Student: The target is Transcription elongation factor 1 homolog.
Target sequence: MGKRKSSRKPQGSKKREPLETQFTCLFCNHPKAVTCKIDTTARIGYLKCKVCGQEWSHDTDALSEPIDVYSLWIDACEEVNKEN
Starting binder sequence: SSSAFLEYLEDKAEKLAEAIQAMEAAGGASEDSEEYQQLKQQYEGTLDLIETYEKILEYRAAKAKAKSS

Predicted starting complex, target first:
């Protein structure tokens, strides 16, 4: 399975860190619709989509970042989509 | 395994790009076309998700190597 070249614009210098708190929703595919936040005192990360209203949360550790919360959400969705 | 999800996203992006190109070729690519705007929005979101997921994979690999000391 060969990797295809994306038709994305090749701005070469766009290896900047992505936004820390906004991501594409896995349900509605709207860009920057999901905001991830972490309560470091409670060690809970949560997210909410401003378009479709999806909400999700998971426990986190002291080194967790908003991208980790989003990453965990992807894992949970992959588990559900694994055939059924 | 993470590569199946990435392949799914790349296939989706390709299909969206094809639909957009077909609409543009047929002359239906106008700002007041809701179908055209929805296709473009979904395409942009899918590309953003591909980029974000690739960064997540790199981040996870780096974290796993640091933890295996």
């Amino acid at each position: 399975m060969g990797k295809r070249k994306s038709s994305r614009k090749p701005q070469g210098s766009k290896k900047r860190e992505p936004l820390e708190t906004q991501f594409t929703c896995l349900f509605c595919n709207h860009p920057k619709a999901v905001t991830c936040k972490i309560d470091t005192t409670a060690r809970i990360g949560y997210l909410k989509c401003k378009v479709c209203g999806q909400e999700w949360s998971h426990d986190t550790d002291a080194l967790s970042e908003p991208i980790d919360v989003y990453s965990l959400w992807i894992d949970a969705c992959e588990e559900v989509n694994k055939e059924n | 395994s993470s590569s199946a999800f990435l392949e799914y996203l790349e296939d989706k992006a390709e299909k969206l790009a094809e639909a957009i190109q077909a609409m543009e070729a047929a002359g239906g690519a106008s700002e007041d076309s809701e179908e055209y705007q929805q296709l473009k929005q979904q395409y942009e979101g899918t590309l953003d998700l591909i980029e974000t997921y690739e960064k997540i994979l790199e981040y996870r690999a780096a974290k796993a190597k640091a933890k295996s000391s």
Everything said here about structure and binding comes from computer prediction, not from measurement. The first trial makes two changes, F5Y on the binder's helix 1 and L49W on its helix 2. What do the old residues touch, and how does the pair fare?

Tutor: Binder Phe5 lies against target Ile74 and Glu78, while Leu49 sits among target Thr24, Leu26 and Tyr70. The pair is predicted to impair binding, so the starting design stays the running best. The modelled pose is too uncertain to read new contacts from. One plausible reason is size: Trp is much bulkier than Leu and may not fit the space Leu49 fills. The trial doesn't separate the two changes.

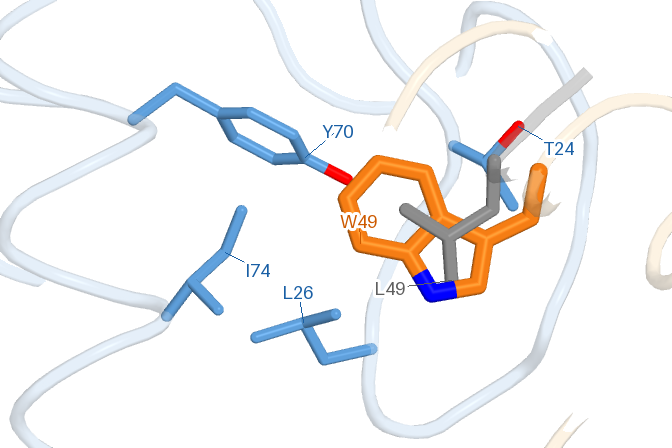
Close-up of L49W, with the old side chain in gray, the new one in orange and target residues Thr24, Leu26, Tyr70 and Ile74 in blue. In every panel, a dashed line is a polar contact in that particular model; the text follows the consensus of the predictions, so the two can differ.

Student: Next come I56S and Y59K, both on helix 2. What is being replaced?

Tutor: Ile56 packs against target Ile67, Tyr70 and Ser71. Tyr59 rests on Ile67 and Asp68, and also hydrogen-bonds to Asp68. Together the changes are computed to be unfavorable, and neither is kept. Again, no reliable pose shows what Ser56 and Lys59 do. Small, polar Ser offers little to a nonpolar surface such as Ile67, which may account for part of the loss. Lys59 could in principle attract Asp68, so its share is unclear.

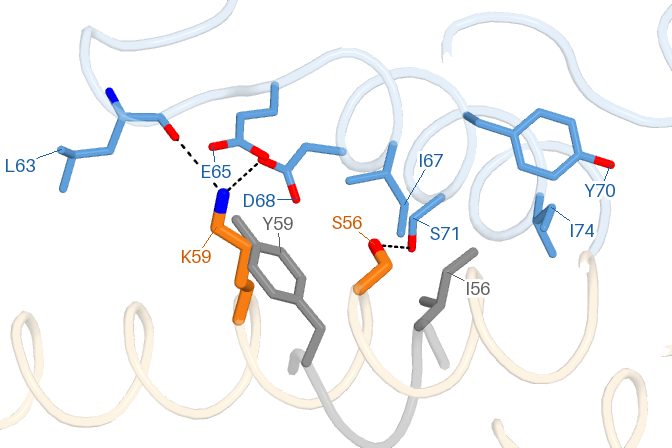
Close-up of I56S and Y59K beside target residues Ile67, Asp68, Tyr70 and Ser71.

Student: The third trial, still from the starting design, tries Q41I and D48E on helix 2. One swaps a polar side chain for a greasy one; the other only lengthens an acid.

Tutor: Gln41 packs on target His30 and hydrogen-bonds to it, and Asp48 hydrogen-bonds to target Thr24. The pair is predicted to improve binding, and both changes are carried forward. Ile41 still packs on His30, without the hydrogen bond. Glu48 now forms a salt bridge with target Lys32, and the neighboring binder residue Gln42 packs on Asn29. The new pairing of opposite charges probably helps, though the gain belongs to the two changes jointly.

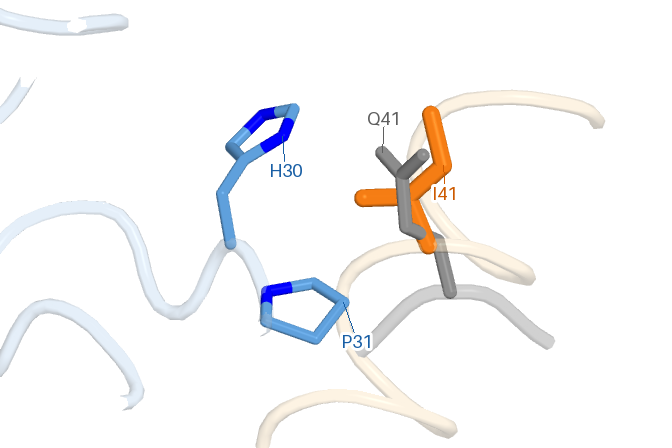
Close-up of Q41I beside target residues His30 and Pro31.

Student: Now Q42L and R60S are added to that running best. Gln42 has only just gained its contact with Asn29, so what does Arg60 do?

Tutor: Arg60, further along helix 2, makes a salt bridge with target Asp75, and its side chain hydrogen-bonds to the backbone of target Ser71. The outcome is a large predicted loss, and the running best is unchanged. The new contacts can't be read with confidence. Leu42 can't hydrogen-bond through its side chain, and Ser60 has no charge to offer Asp75; either could matter, and this trial can't say which.

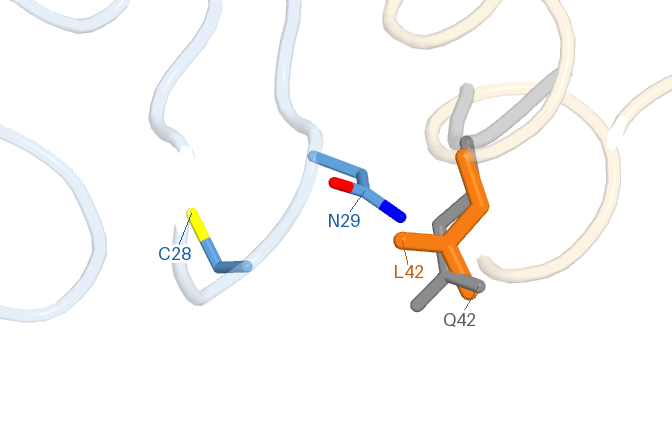
Close-up of Q42L, with the variant laid onto the earlier design's pose, beside target residues Cys28 and Asn29.

Student: Q38E and K55Y follow, both on helix 2. Do the old residues contribute much?

Tutor: Very little. Gln38 just brushes target His30, and Lys55 has no lasting contact with the target. The pair is computed to be strongly favorable, and both changes join the running best. Glu38 now packs on His30 and hydrogen-bonds to it, while Tyr55 lies against target Ile67. A likely reason is that two positions that did little now both touch the target, Tyr55 with an aromatic ring suited to a nonpolar neighbor. How the gain divides between them is unknown.

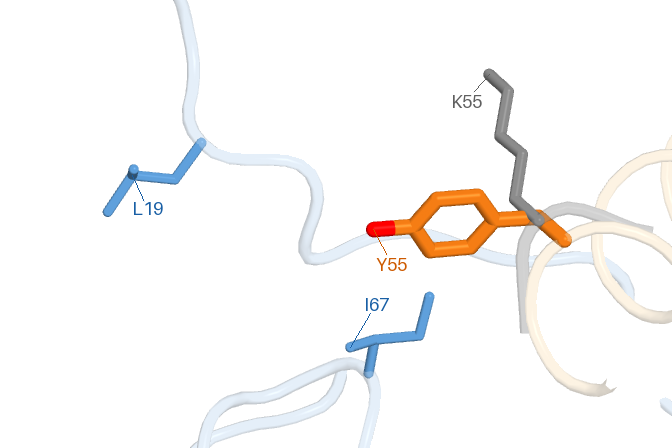
Close-up of K55Y beside target residues Leu19 and Ile67.

Student: The next pair is E10H on helix 1 and Y59R on helix 2. Position 59 has already been tried as Lys.

Tutor: Glu10 has no steady contact with the target. Tyr59 currently packs on Asp68 and hydrogen-bonds to it. This pair is predicted to be beneficial, and both changes are kept. Arg59 forms salt bridges with target Glu65 and Asp68 and packs on Ile67, although binder Tyr53 loses its hydrogen bond to Glu78. A positive charge facing two acids is the likeliest source of the gain. His10 still touches nothing steadily. The earlier Lys59 was also positive, but it came with I56S, so that loss doesn't count clearly against a positive charge here.

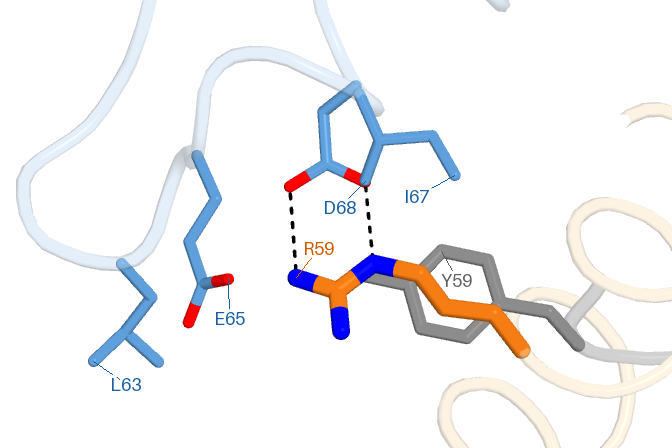
Close-up of Y59R beside target residues Glu65, Ile67 and Asp68.

Student: Then S33N, in the loop before helix 2, and T46I, on helix 2.

Tutor: Ser33 makes no steady target contact, and in the running best Thr46 only grazes target Asn29. The result is a predicted gain, and both changes are carried forward. Ile46 packs on Asn29. Elsewhere, Gln42 gains a hydrogen bond to Asn29, and Arg60 gains one to Ser71. Ile's larger side chain probably covers Asn29 better than Thr's. Asn33 still has no steady contact, so nothing visible explains any effect it might have.

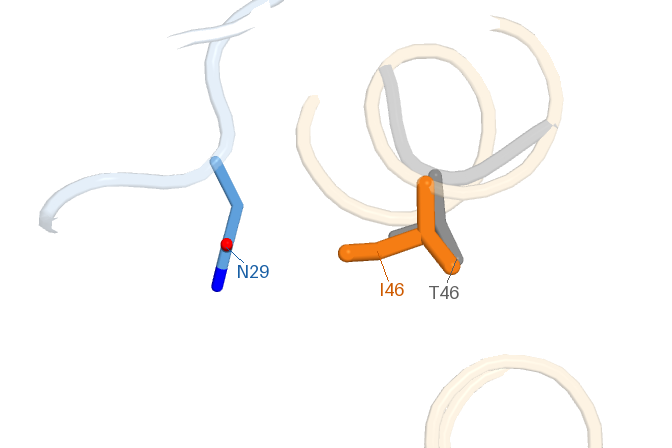
Close-up of T46I beside target residue Asn29.

Student: From this new running best, Q42R and I56M are tried. Both new side chains are longer.

Tutor: Gln42 packs on and hydrogen-bonds to Asn29; Ile56 packs on Ile67 and Ser71. The changes are predicted to be deleterious, and they are dropped. Yet Arg42 still packs on Asn29 and hydrogen-bonds to the backbone of target Cys28, while Met56 touches Ile67, Tyr70, Ser71 and Ile74. On contacts alone this looks at least as good, so the contacts don't explain the loss. Met's greater flexibility might carry a cost, but that is only a guess.

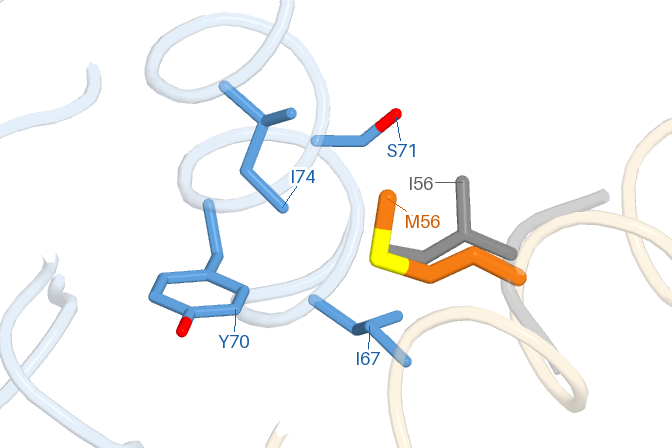
Close-up of I56M beside target residues Ile67, Tyr70, Ser71 and Ile74.

Student: R60V and K63M remove two positive charges near the end of helix 2. What do those charges hold?

Tutor: Arg60 hydrogen-bonds to Ser71 and forms a salt bridge with Asp75, and Lys63 forms one with Asp68. Even so, the pair is predicted to be neutral, and the running best stays as it is. Neither Val60 nor Met63 keeps a steady target contact. Perhaps these salt bridges add little overall, since charged groups must give up water to pair. Opposing effects from the two changes could also cancel.

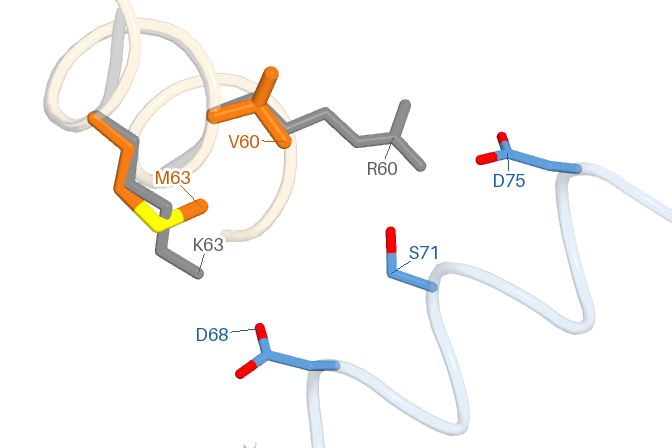
Close-up of R60V and K63M beside target residues Asp68, Ser71 and Asp75.

Student: E44Y and G45V are neighbors on helix 2. What does a glycine contribute?

Tutor: Gly45 hydrogen-bonds to Thr24 through its own backbone, and Glu44 packs on target Pro31. The trial ends in a large predicted loss, and the running best stands. Tyr44 has no steady contact. Val45 packs on Pro31, but the backbone hydrogen bond is gone, and Glu38 and Ile41 both lose His30. The added bulk, at position 45 especially, may push this part of the helix away from the target.

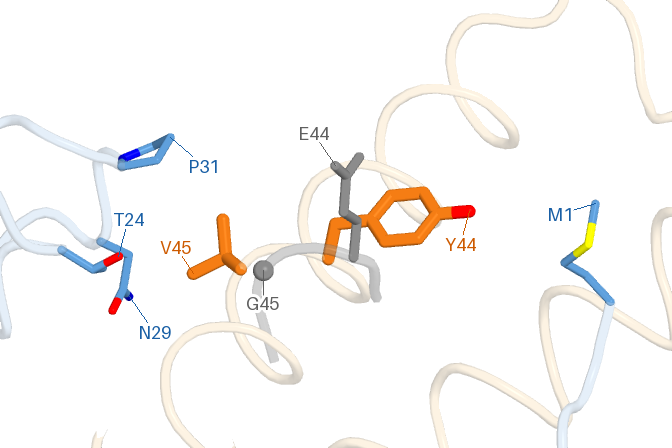
Close-up of G45V and E44Y, with the old binder laid onto the new pose, beside target residues Thr24, Asn29 and Pro31.

Student: The next trial goes back to Phe5 with F5W, and to Arg60 with R60I.

Tutor: Phe5 still packs on Ile74 and Glu78, and Arg60 still holds Ser71 and Asp75. Together the changes are computed to be strongly unfavorable, so neither is adopted. Trp5 touches the same two residues as Phe5, and Ile60 merely skims Ser71. Because the similar R60V is tolerated in its own pair, suspicion leans toward the bulkier Trp5, but the contacts don't show a fault there.

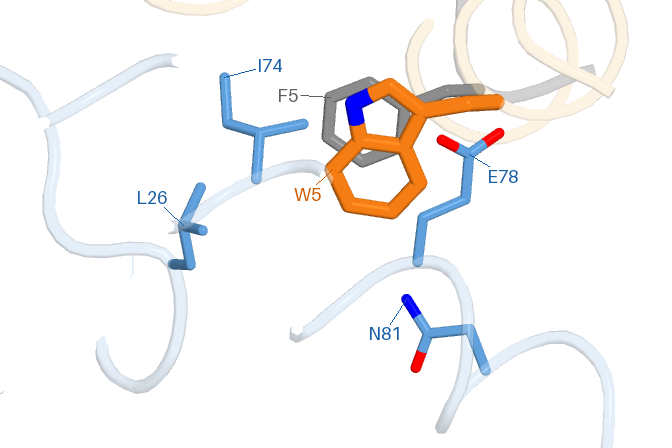
Close-up of F5W beside target residues Leu26, Ile74 and Glu78.

Student: E38Q and I41Q return two positions to their starting residues. Does that cost anything?

Tutor: Glu38 packs on and hydrogen-bonds to His30, and Ile41 packs on His30 and Pro31. Reverting both is predicted to impair binding, and the running best keeps Glu38 and Ile41. Gln38 loses steady contact. Gln41 does hydrogen-bond to His30 and pack on it, but it no longer covers Pro31, and Gln42 loses its hydrogen bond to Asn29. The likely reason is that one new polar contact doesn't make up for the others lost.

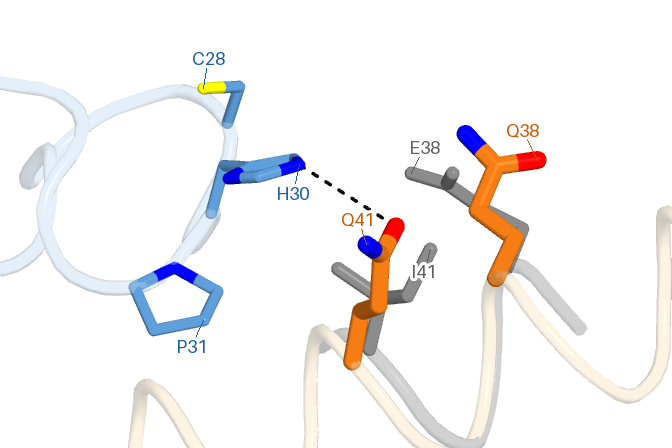
Close-up of I41Q and E38Q beside target residues Cys28, His30 and Pro31.

Student: F5Y comes back, this time with E44L.

Tutor: Phe5 packs on Ile74 and Glu78, and Glu44 packs on Pro31. The verdict is neutral: no clear predicted change, so the running best is retained. Tyr5 keeps Ile74 but not Glu78, and Leu44 has no steady contact, while Arg59 regains a salt bridge with Glu65. Tyr is close to Phe in size and still aromatic, which may be why it is tolerated. That also makes L49W the likelier culprit in the first trial, though the background there was different.

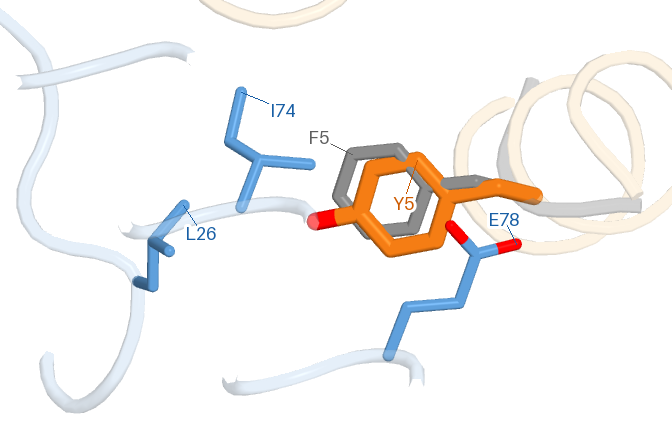
Close-up of F5Y beside target residues Leu26, Ile74 and Glu78.

Student: S2R, near the start of helix 1, is paired with Q42Y.

Tutor: Ser2 only brushes Glu78, whereas Gln42 packs on Asn29 and hydrogen-bonds to it. A large predicted loss follows, and both changes are discarded. Arg2 does no more than Ser2 did. Tyr42 only grazes Cys28, Asn29 and His30, and Glu38 loses its contacts with His30. Tyr's bulk probably disturbs this close-packed area, though S2R can't be fully cleared.

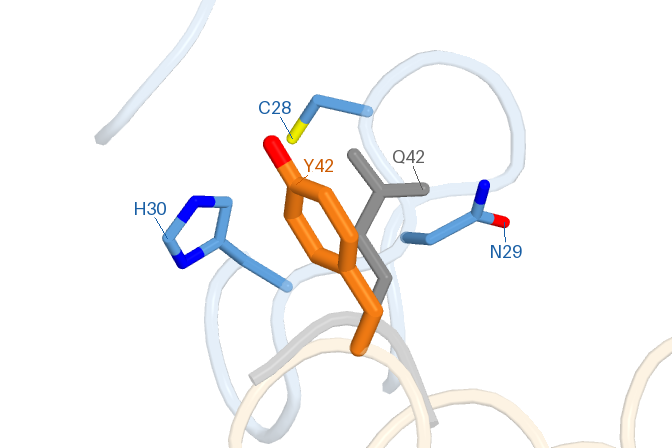
Close-up of Q42Y beside target residues Cys28, Asn29 and His30.

Student: What about E48W with Y53N, both on helix 2?

Tutor: Glu48 forms the salt bridge with Lys32, and Tyr53 packs on Ile74. The pair is predicted to be deleterious, leaving the running best in place. Trp48 just skims Thr24, and Asn53 has no steady contact. Ile56 gains packing on Tyr70 and Arg59 a salt bridge with Glu65, but these don't offset the damage. Losing a charge that matches Lys32 and a ring that covers Ile74 is a reasonable explanation, with the shares unknown.

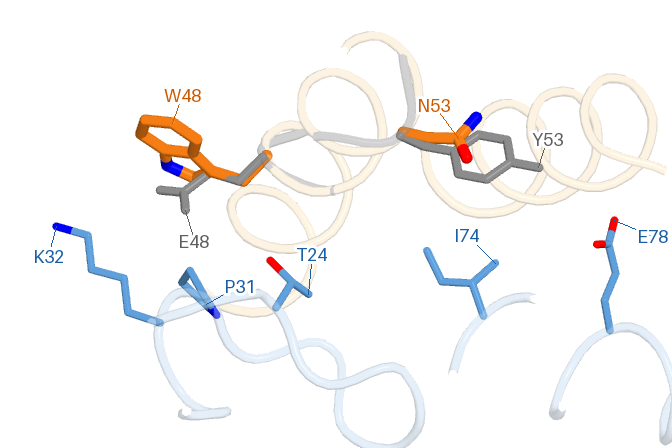
Close-up of E48W and Y53N beside target residues Thr24, Lys32 and Ile74.

Student: And L49A with R60Y?

Tutor: Leu49 packs on Thr24, Leu26 and Tyr70; Arg60 holds Ser71 and Asp75. This too is a predicted loss, and the running best is not replaced. Ala49 reaches only Thr24, and Tyr60 barely meets Ser71 and Asp75, although binder Lys12 gains a hydrogen bond to Asn29. Ala is probably too small to fill Leu's place.

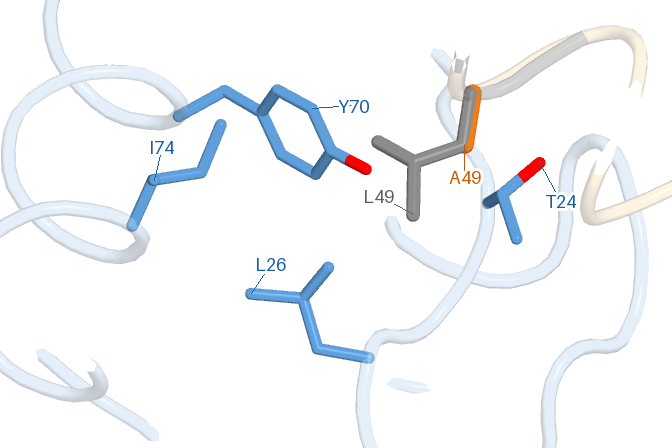
Close-up of L49A beside target residues Thr24, Leu26 and Tyr70.

Student: Which design is best overall, then?

Tutor: The one reached with S33N and T46I, which also carries E10H, Q38E, Q41I, D48E, K55Y and Y59R. It is predicted to be a large improvement on the start.
Final binder sequence: SSSAFLEYLHDKAEKLAEAIQAMEAAGGASEDNEEYQELKIQYEGILELIETYEYILERRAAKAKAKSS

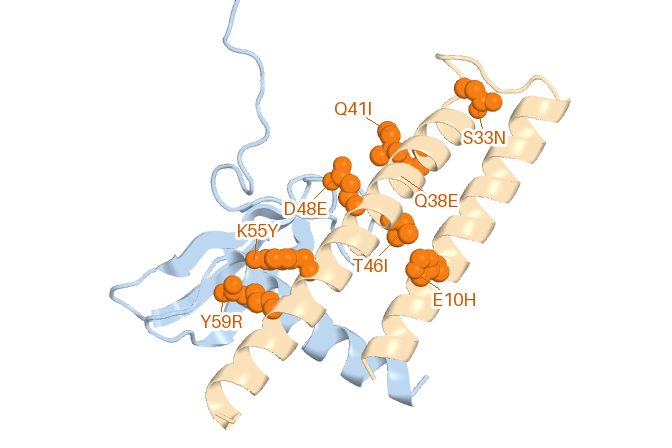
The whole final complex, with the target in pale blue, the binder in pale orange and the side chains that differ from the start as orange spheres.

Student: So what does this target want from a binder?

Tutor: The predictions favor a helix 2 that lies close to the target along its length, with helix 1 adding Phe5 against Ile74 and Glu78.

Around His30 and Pro31, they favor Glu38 and a nonpolar Ile41. Next to these, Gln42 suits Asn29: Leu, Arg and Tyr there all came in losing pairs. Ile46 adds cover over Asn29. Gly45 is best left small, and Glu48 suits Lys32.

In the nonpolar stretch, position 49 favors Leu, since pairs with larger Trp or smaller Ala both lose. Position 56 favors Ile over Ser or Met, though the Met result is unexplained. Tyr53 and Tyr55 offer rings to Ile74 and Ile67. Near Asp68, Arg59 supplies a fitting positive charge.

Some positions look more forgiving. Phe5 can probably become Tyr, but Trp came with a large loss. Glu44 seems to accept Leu. Arg60 and Lys63 make salt bridges, yet losing both at once is predicted to be neutral, so a visible salt bridge is no proof of a large contribution.

What to avoid, then, is bulk beside Asn29 and Thr24, small or polar side chains against Ile67 and Tyr70, and trading several good contacts for a single new one. Most changes were tested in pairs, so these remain leanings rather than rules.